The target is the Ras-associating domain of rat sorting nexin-27.

Target sequence: SDVELRVALPDGATVTVRVKKNSTTDQVYQAIAAKVGMDSTTVNYFALFEVINHSFVRKLAPNEFPHKLYVQNYTSAVPGTCLTIRKWLF

Starting minibinder: SPEAFELEIDSRAQLAYMNSKIAELEKAGDPGAEQVKNMKADFQAMSDEDRRELLKDIREYRAQQ

Predicted complex (target, then binder):
């Protein structure tokens, strides 16, 4: 079934996207890019990341499942994890 | 209905958990409290169907730990 994921944008705004539970990182990223109107050039310079415990930032691999991370965040004993879009290629 | 009552009970439990985490983080001076507040607001704004599905997934995750 479909779920809504909240993702932070670099400007501090957030976007929500409705995706399938088994959507991969690439599928979620494309849904975000479409929703915010990224052109074909811009889409190549960003990626989907996880911020862990406010301090550690890691890029999600194309075949990871962001919904699983989202569920884990609600169950975490130490929340502070979110999904965010950051520049990639620097 | 029994489904609506179950949803209310499960929602209250998850909200209590998030409120406890917010209080803990605020007492520690941890800015993560703000993120959990945002997660709480999102949870409360969900439709009943979305909330039911998320609570189901949370329950399944916890059962596997």
């Amino acid at each position: 079934s479909d779920v809504e994921l909240r993702v932070a944008l670099p400007d501090g705004a957030t976007v929500t996207v409705r995706v399938k539970k088994n959507s991969t990182t690439d599928q979620v990223y494309q849904a975000i890019a479409a929703k915010v109107g990224m052109d074909s050039t811009t889409v190549n310079y960003f990626a989907l990341f996880e911020v862990i415990n406010h301090s550690f930032v890691r890029k999600l691999a194309p075949n990871e499942f962001p919904h699983k991370l989202y569920v884990q965040n609600y169950t975490s004993a130490v929340p502070g994890t979110c999904l965010t879009i950051r520049k990639w290629l620097f | 209905s029994p489904e609506a009552f179950e949803l209310e009970i499960d929602s209250r439990a998850q909200l209590a958990y998030m409120n406890s985490k917010i209080a803990e983080l605020e007492k520690a001076g941890d800015p993560g409290a703000e993120q959990v507040k945002n997660m709480k607001a999102d949870f409360q704004a969900m439709s009943d169907e979305d909330r039911r599905e998320l609570l189901k997934d949370i329950r399944e995750y916890r059962a596997q730990q």

All structures and binding outcomes here are computational predictions, and none is an experimental measurement.

## Mutant 1

The substitutions are Y17F, K21R and G32N. Binder Tyr17 hydrogen-bonds to the target backbone at Thr75 and Ser76, binder Lys21 does so at Ala77, and Gly32 grazes target His54.

Against the starting design, the first baseline, the mutant is predicted to be neutral and is not kept. Asn32 hydrogen-bonds to target Asn53 and His54, and Arg21 retains the Ala77 bond. Losing Tyr17's bonds and binder Asp50's salt bridge to target Arg18 may cancel the gain.

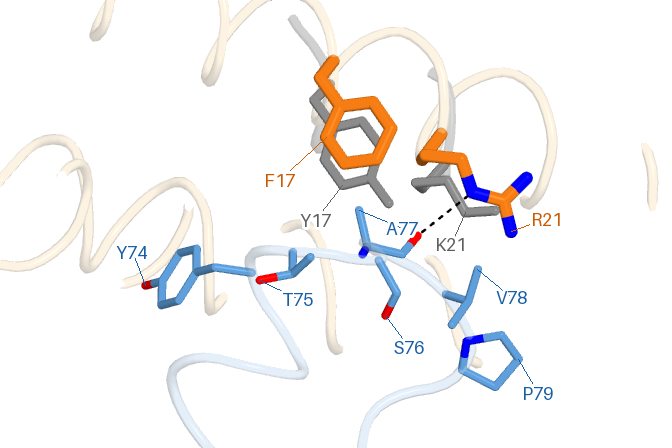
Y17F and K21R beside target Tyr74 to Pro79, with old side chains gray, new ones orange and target residues blue. These views use one predicted model apiece and draw its polar contacts as dashes; only those that persist from model to model count as bonds in the text.

## Mutant 2

D30H, V36Y and D50E alter residues that respectively skim target His54, rest against Pro79 and pair with Arg18.

Predicted binding is essentially unchanged, so the baseline stands. His30 meets target Pro79 and Tyr36 bonds to the Ser76 backbone, but the longer Glu50 loses the salt bridge, a possible trade-off.

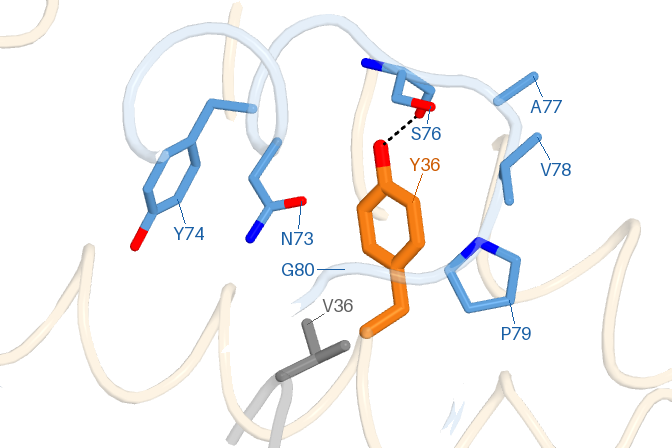
V36Y with target Tyr74, Ser76 and Pro79.

## Mutant 3

Y17F and G32N return alongside N38Q. Binder Tyr17 bonds to the target backbone, Gly32 scarcely reaches target His54, and Asn38 has no stable partner.

This mutant is predicted to strengthen binding slightly and becomes the baseline. Phe17 lies against target Thr75 to Ala77, Asn32 bonds to His54, and Gln38 reaches Arg6. The added amide contacts plausibly help, and the Arg18 salt bridge lost in mutant 1 survives.

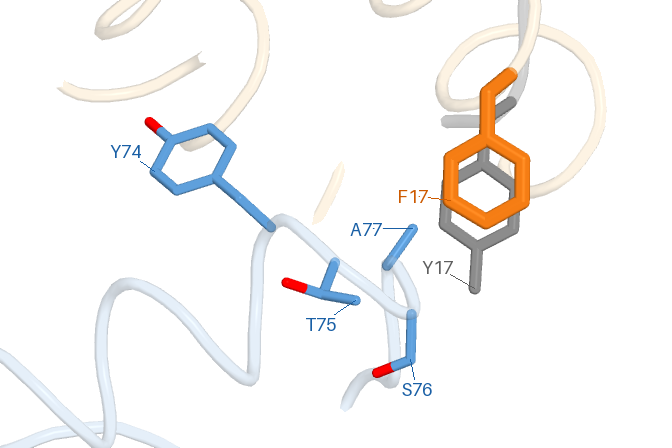
Y17F with target Tyr74 to Ala77.

## Mutant 4

The substitutions are E3A, K21R and Q35H. Binder Glu3 makes no lasting contact, binder Lys21 touches target Ala77, and Gln35 touches Gly80 and bonds to the Thr81 backbone.

The set is predicted to be beneficial and is carried forward. Arg21 bonds to the target backbone at Asn73, Ser76 and Val78, while His35 keeps the Thr81 bond and adds packing against Thr81 and Cys82. Arginine's multiple donors may suit exposed carbonyls, and histidine's ring may cover more surface, although neither effect is isolated.

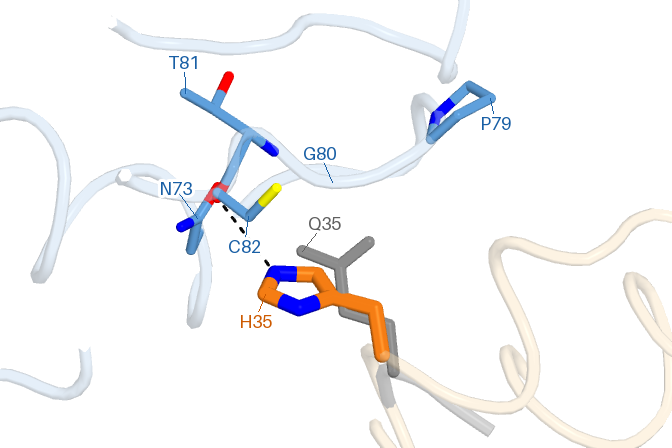
Q35H with target Gly80, Thr81 and Cys82.

## Mutant 5

A45S and S47P change positions without stable target contacts, and Y61A replaces a ring lying against target Gln72 and Thr75.

Binding is predicted to weaken, and the baseline is retained. Ala61 only brushes target Val71 and Thr75, so reduced packing may contribute, as may a proline constraining the binder's loop.

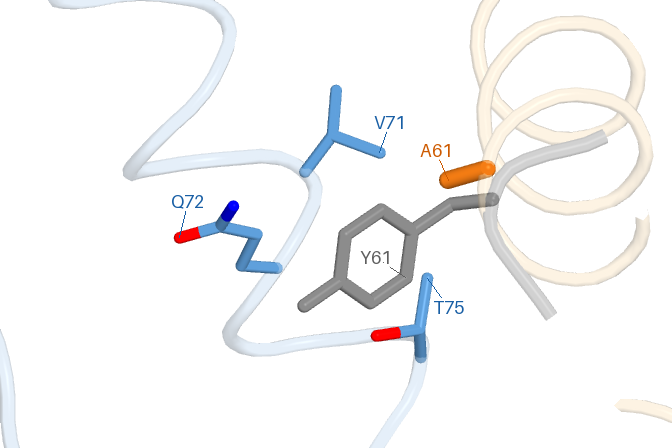
Y61A with target Val71, Gln72 and Thr75.

## Mutant 6

This mutant combines R21N, P31N, N32H and R62D. Binder Arg21 bonds to the target backbone, Pro31 grazes target His54, Asn32 bonds to Asn53 and His54, and Arg62 lies against Thr75.

The combination is predicted to be strongly deleterious and is discarded. No reliable binding mode emerges, so new contacts cannot be assigned. Disturbing two hydrogen-bonding sites together is one possible cause.

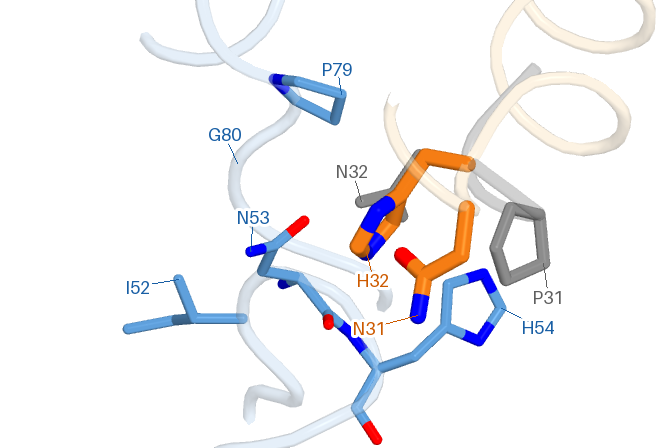
N32H and P31N with target Asn53, His54 and Pro79.

## Mutant 7

The substitutions are D10A, F17Y, R21Q and E49D. Binder Phe17 touches target Thr75 and Arg21 bonds to the nearby backbone, while Asp10 and Glu49 lack steady partners.

They are predicted to weaken binding and are not adopted. Tyr17 regains its original bonds, but Gln21 bonds only to target Ser76, and binder Phe43 leaves target Tyr74. The shorter, neutral glutamine may hold this backbone less well than arginine.

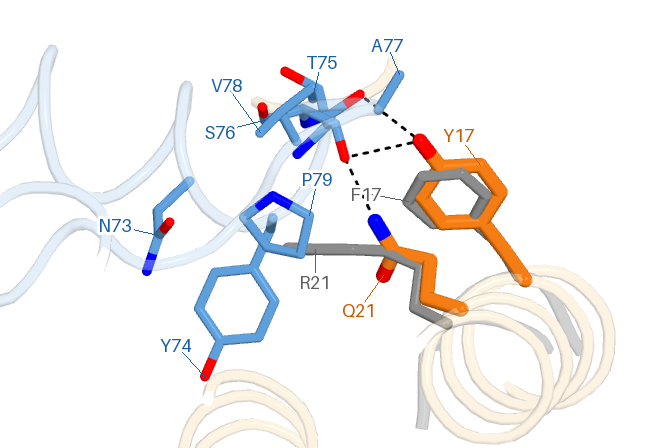
R21Q and F17Y with target Asn73 to Pro79.

## Mutant 8

F17K, N32L, D42Y and D57M are made together. Binder Phe17 touches target Thr75, Asn32 bonds to Asn53 and His54, and Asp42 and Asp57 form salt bridges with target Arg6 and Lys21, respectively.

Much weaker binding is predicted, leaving the baseline in place. The binder's placement is uncertain, but the loss plausibly reflects removing an amide and both carboxylates from their polar partners.

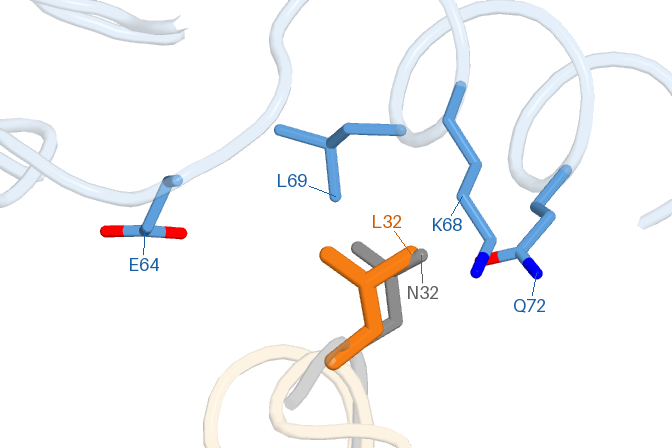
N32L, with the old binder overlaid on the new pose, near target Glu64, Lys68, Leu69 and Gln72.

## Mutant 9

D10G, A45S and S47K affect residues without regular contacts, while Y61L changes the one covering target Gln72 and Thr75.

The mutant is predicted to be slightly deleterious and is set aside. Leu61 keeps both contacts and adds target Val71, so local packing does not explain the decline. Binder Asn32's lost bond to target Asn53, or a flexible glycine within the first helix, might.

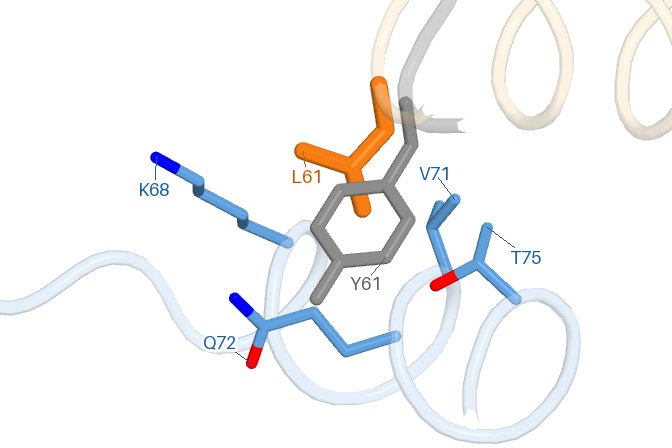
Y61L with target Lys68, Val71, Gln72 and Thr75.

## Mutant 10

Y61A again removes the ring from target Gln72 and Thr75, now with F5K and E49D at noncontacting positions.

The predicted effect is neutral, and the baseline stays. Ala61 makes only marginal contact, as in mutant 5. Either the ring is dispensable or the accompanying substitutions offset its loss.

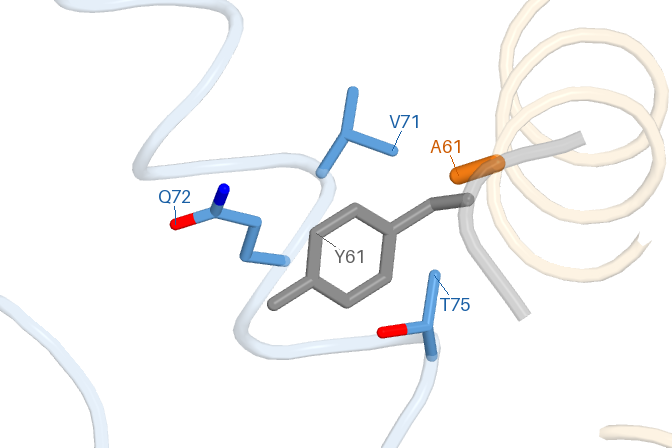
Y61A beside target Val71, Gln72 and Thr75.

## Mutant 11

The substitutions are Q14F, I58M and R62M. Binder Gln14 bonds to the backbone of target Tyr74, Ile58 sits against Tyr74 and Thr75, and Arg62 touches Thr75.

Together they are predicted to weaken binding greatly and are dropped. The complex cannot be modelled with confidence. Phenylalanine cannot supply glutamine's hydrogen bond, and flexible methionine may fit less snugly than branched isoleucine.

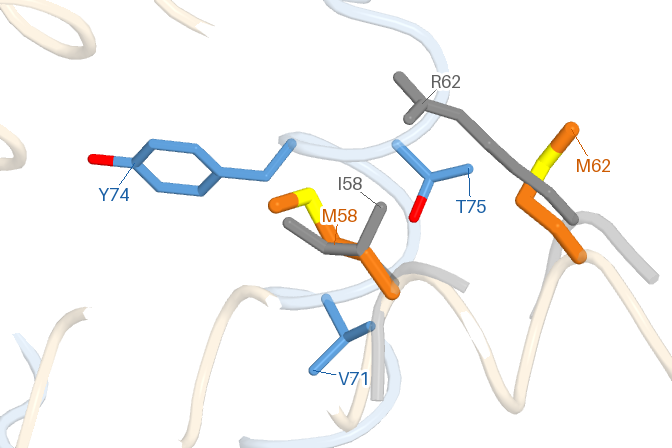
I58M and R62M with target Val71, Tyr74 and Thr75.

## Mutant 12

This mutant carries M46Y, D50W and D57V. Binder Met46 skims target Tyr70 and Tyr74, Asp50 pairs with Arg18, and Asp57 engages target Lys21, His67 and Val71.

It is predicted to be highly deleterious and is not retained. No dependable pose is found, but exchanging two salt-bridging residues for hydrophobic ones probably suits this basic surface poorly.

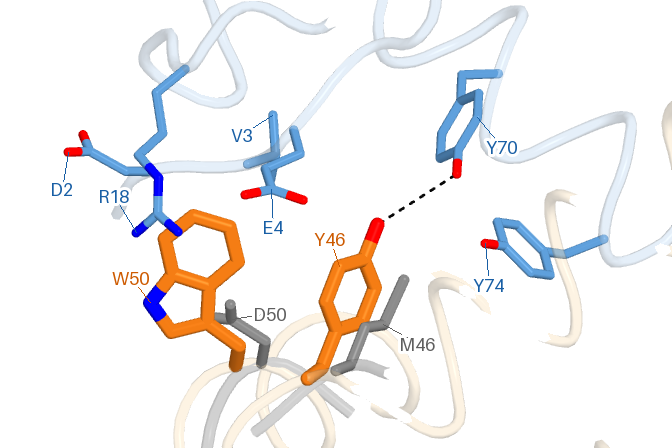
D50W and M46Y with target Glu4, Arg18, Tyr70 and Tyr74.

## Mutant 13

S11T, F43L and Y61L are combined. Binder Ser11 has no consistent partner, Phe43 abuts target Tyr74, and Tyr61 covers Gln72 and Thr75.

Predicted binding weakens, so the baseline holds. Leu61 packs as in mutant 9, but Leu43 hardly reaches Tyr74, and binder His35 loses its bond to target Thr81. The larger decline here suggests a role for the aromatic ring at position 43.

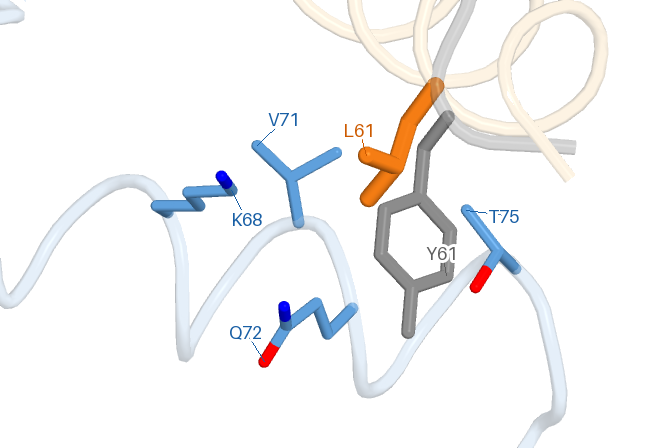
Y61L beside target Lys68, Val71, Gln72 and Thr75.

## Mutant 14

H35Q, Q38D and R62Y alter residues touching target Gly80 to Cys82, Arg6 and Thr75, respectively.

The set is predicted to be deleterious and is not kept. Gln35 retains the Thr81 backbone bond but loses packing there, Asp38 touches Arg6 without forming a salt bridge, and Tyr62 adds a bond to the target's Ser76 backbone. These modest changes do not clearly explain the result.

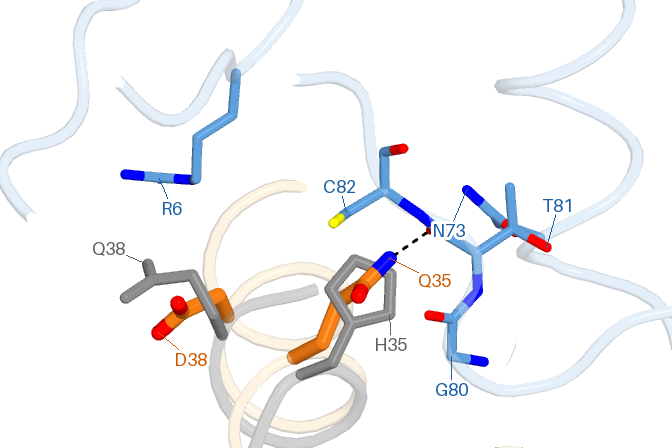
H35Q and Q38D with target Arg6, Gly80, Thr81 and Cys82.

## Mutant 15

The substitutions are F5K, D10T, D30S and E49D. Binder Asp30 grazes target Pro79, and the other three residues have no persistent contact.

This mutant is predicted to strengthen binding and becomes the baseline. None of the new side chains steadily touches the target, although binder Arg21 shifts toward target Ala77 and Asp42 adds packing against Arg6. Direct contacts leave the gain unexplained; reduced negative charge or removal of a possibly exposed phenylalanine could contribute.

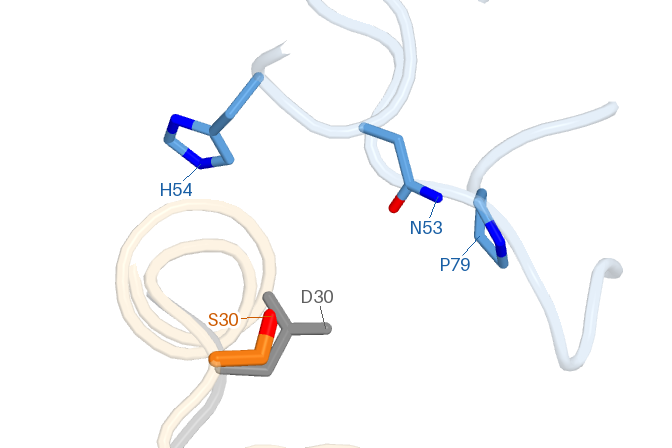
D30S with target Asn53, His54 and Pro79.

## Mutant 16

P31M, N32L and R62S are introduced together. Binder Pro31 now rests on target His54 and bonds to it through its own backbone, Asn32 bonds to Asn53 and His54, and Arg62 touches Thr75.

Binding is predicted to weaken sharply, and the baseline remains. The resulting pose is too uncertain to interpret. Leucine cannot reproduce asparagine's side-chain hydrogen bonds, and serine may be too short to reach Thr75.

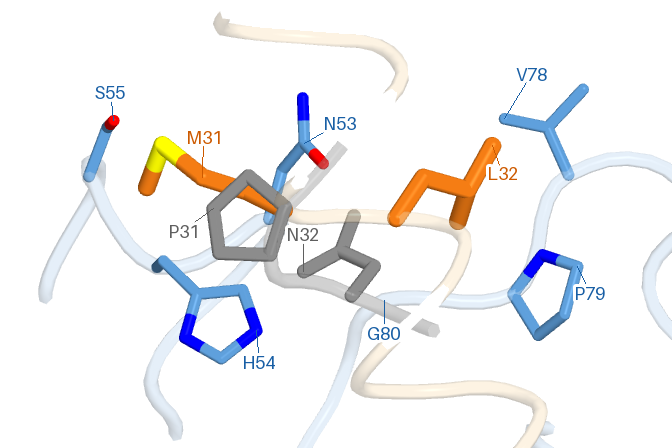
N32L and P31M with target Asn53, His54 and Pro79.

## The resulting design

The best design is mutant 15, which inherits the substitutions of mutants 3 and 4. It is predicted to bind far better than the starting design, with moderate confidence in the modelled interface.

Final sequence: SPAAKELEITSRAQLAFMNSRIAELEKAGSPNAEHVKQMKADFQAMSDDDRRELLKDIREYRAQQ

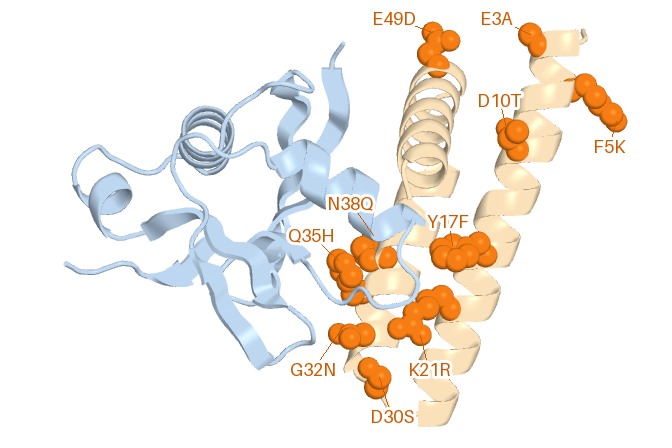
The final complex, with the target pale blue, the binder pale orange and side chains differing from the start as orange spheres.

The predictions favor a binder that surrounds target Tyr74 and Thr75 with hydrophobic side chains, here Phe17, Met18, Met39, Phe43, Leu54 and Ile58, while Gln14 and Arg21 donate hydrogen bonds to the target backbone. Beside this core, they favor a small amide at binder position 32 for target Asn53 and His54, histidine at 35 for Thr81 and Cys82, and glutamine at 38 for Arg6. Acidic residues complete the interface: binder Asp42 pairs with target Arg6, Asp50 with Arg18, and Glu53 and Asp57 with target Lys21.

The predictions disfavor replacing the salt-bridging aspartates with hydrophobic residues, shortening binder Arg21 or Phe43, and exchanging Asn32 or Arg62. The evidence for keeping binder Tyr61 is mixed, and positions outside the interface appear worth varying. Because every mutant carries several substitutions, these preferences are inferences from combinations.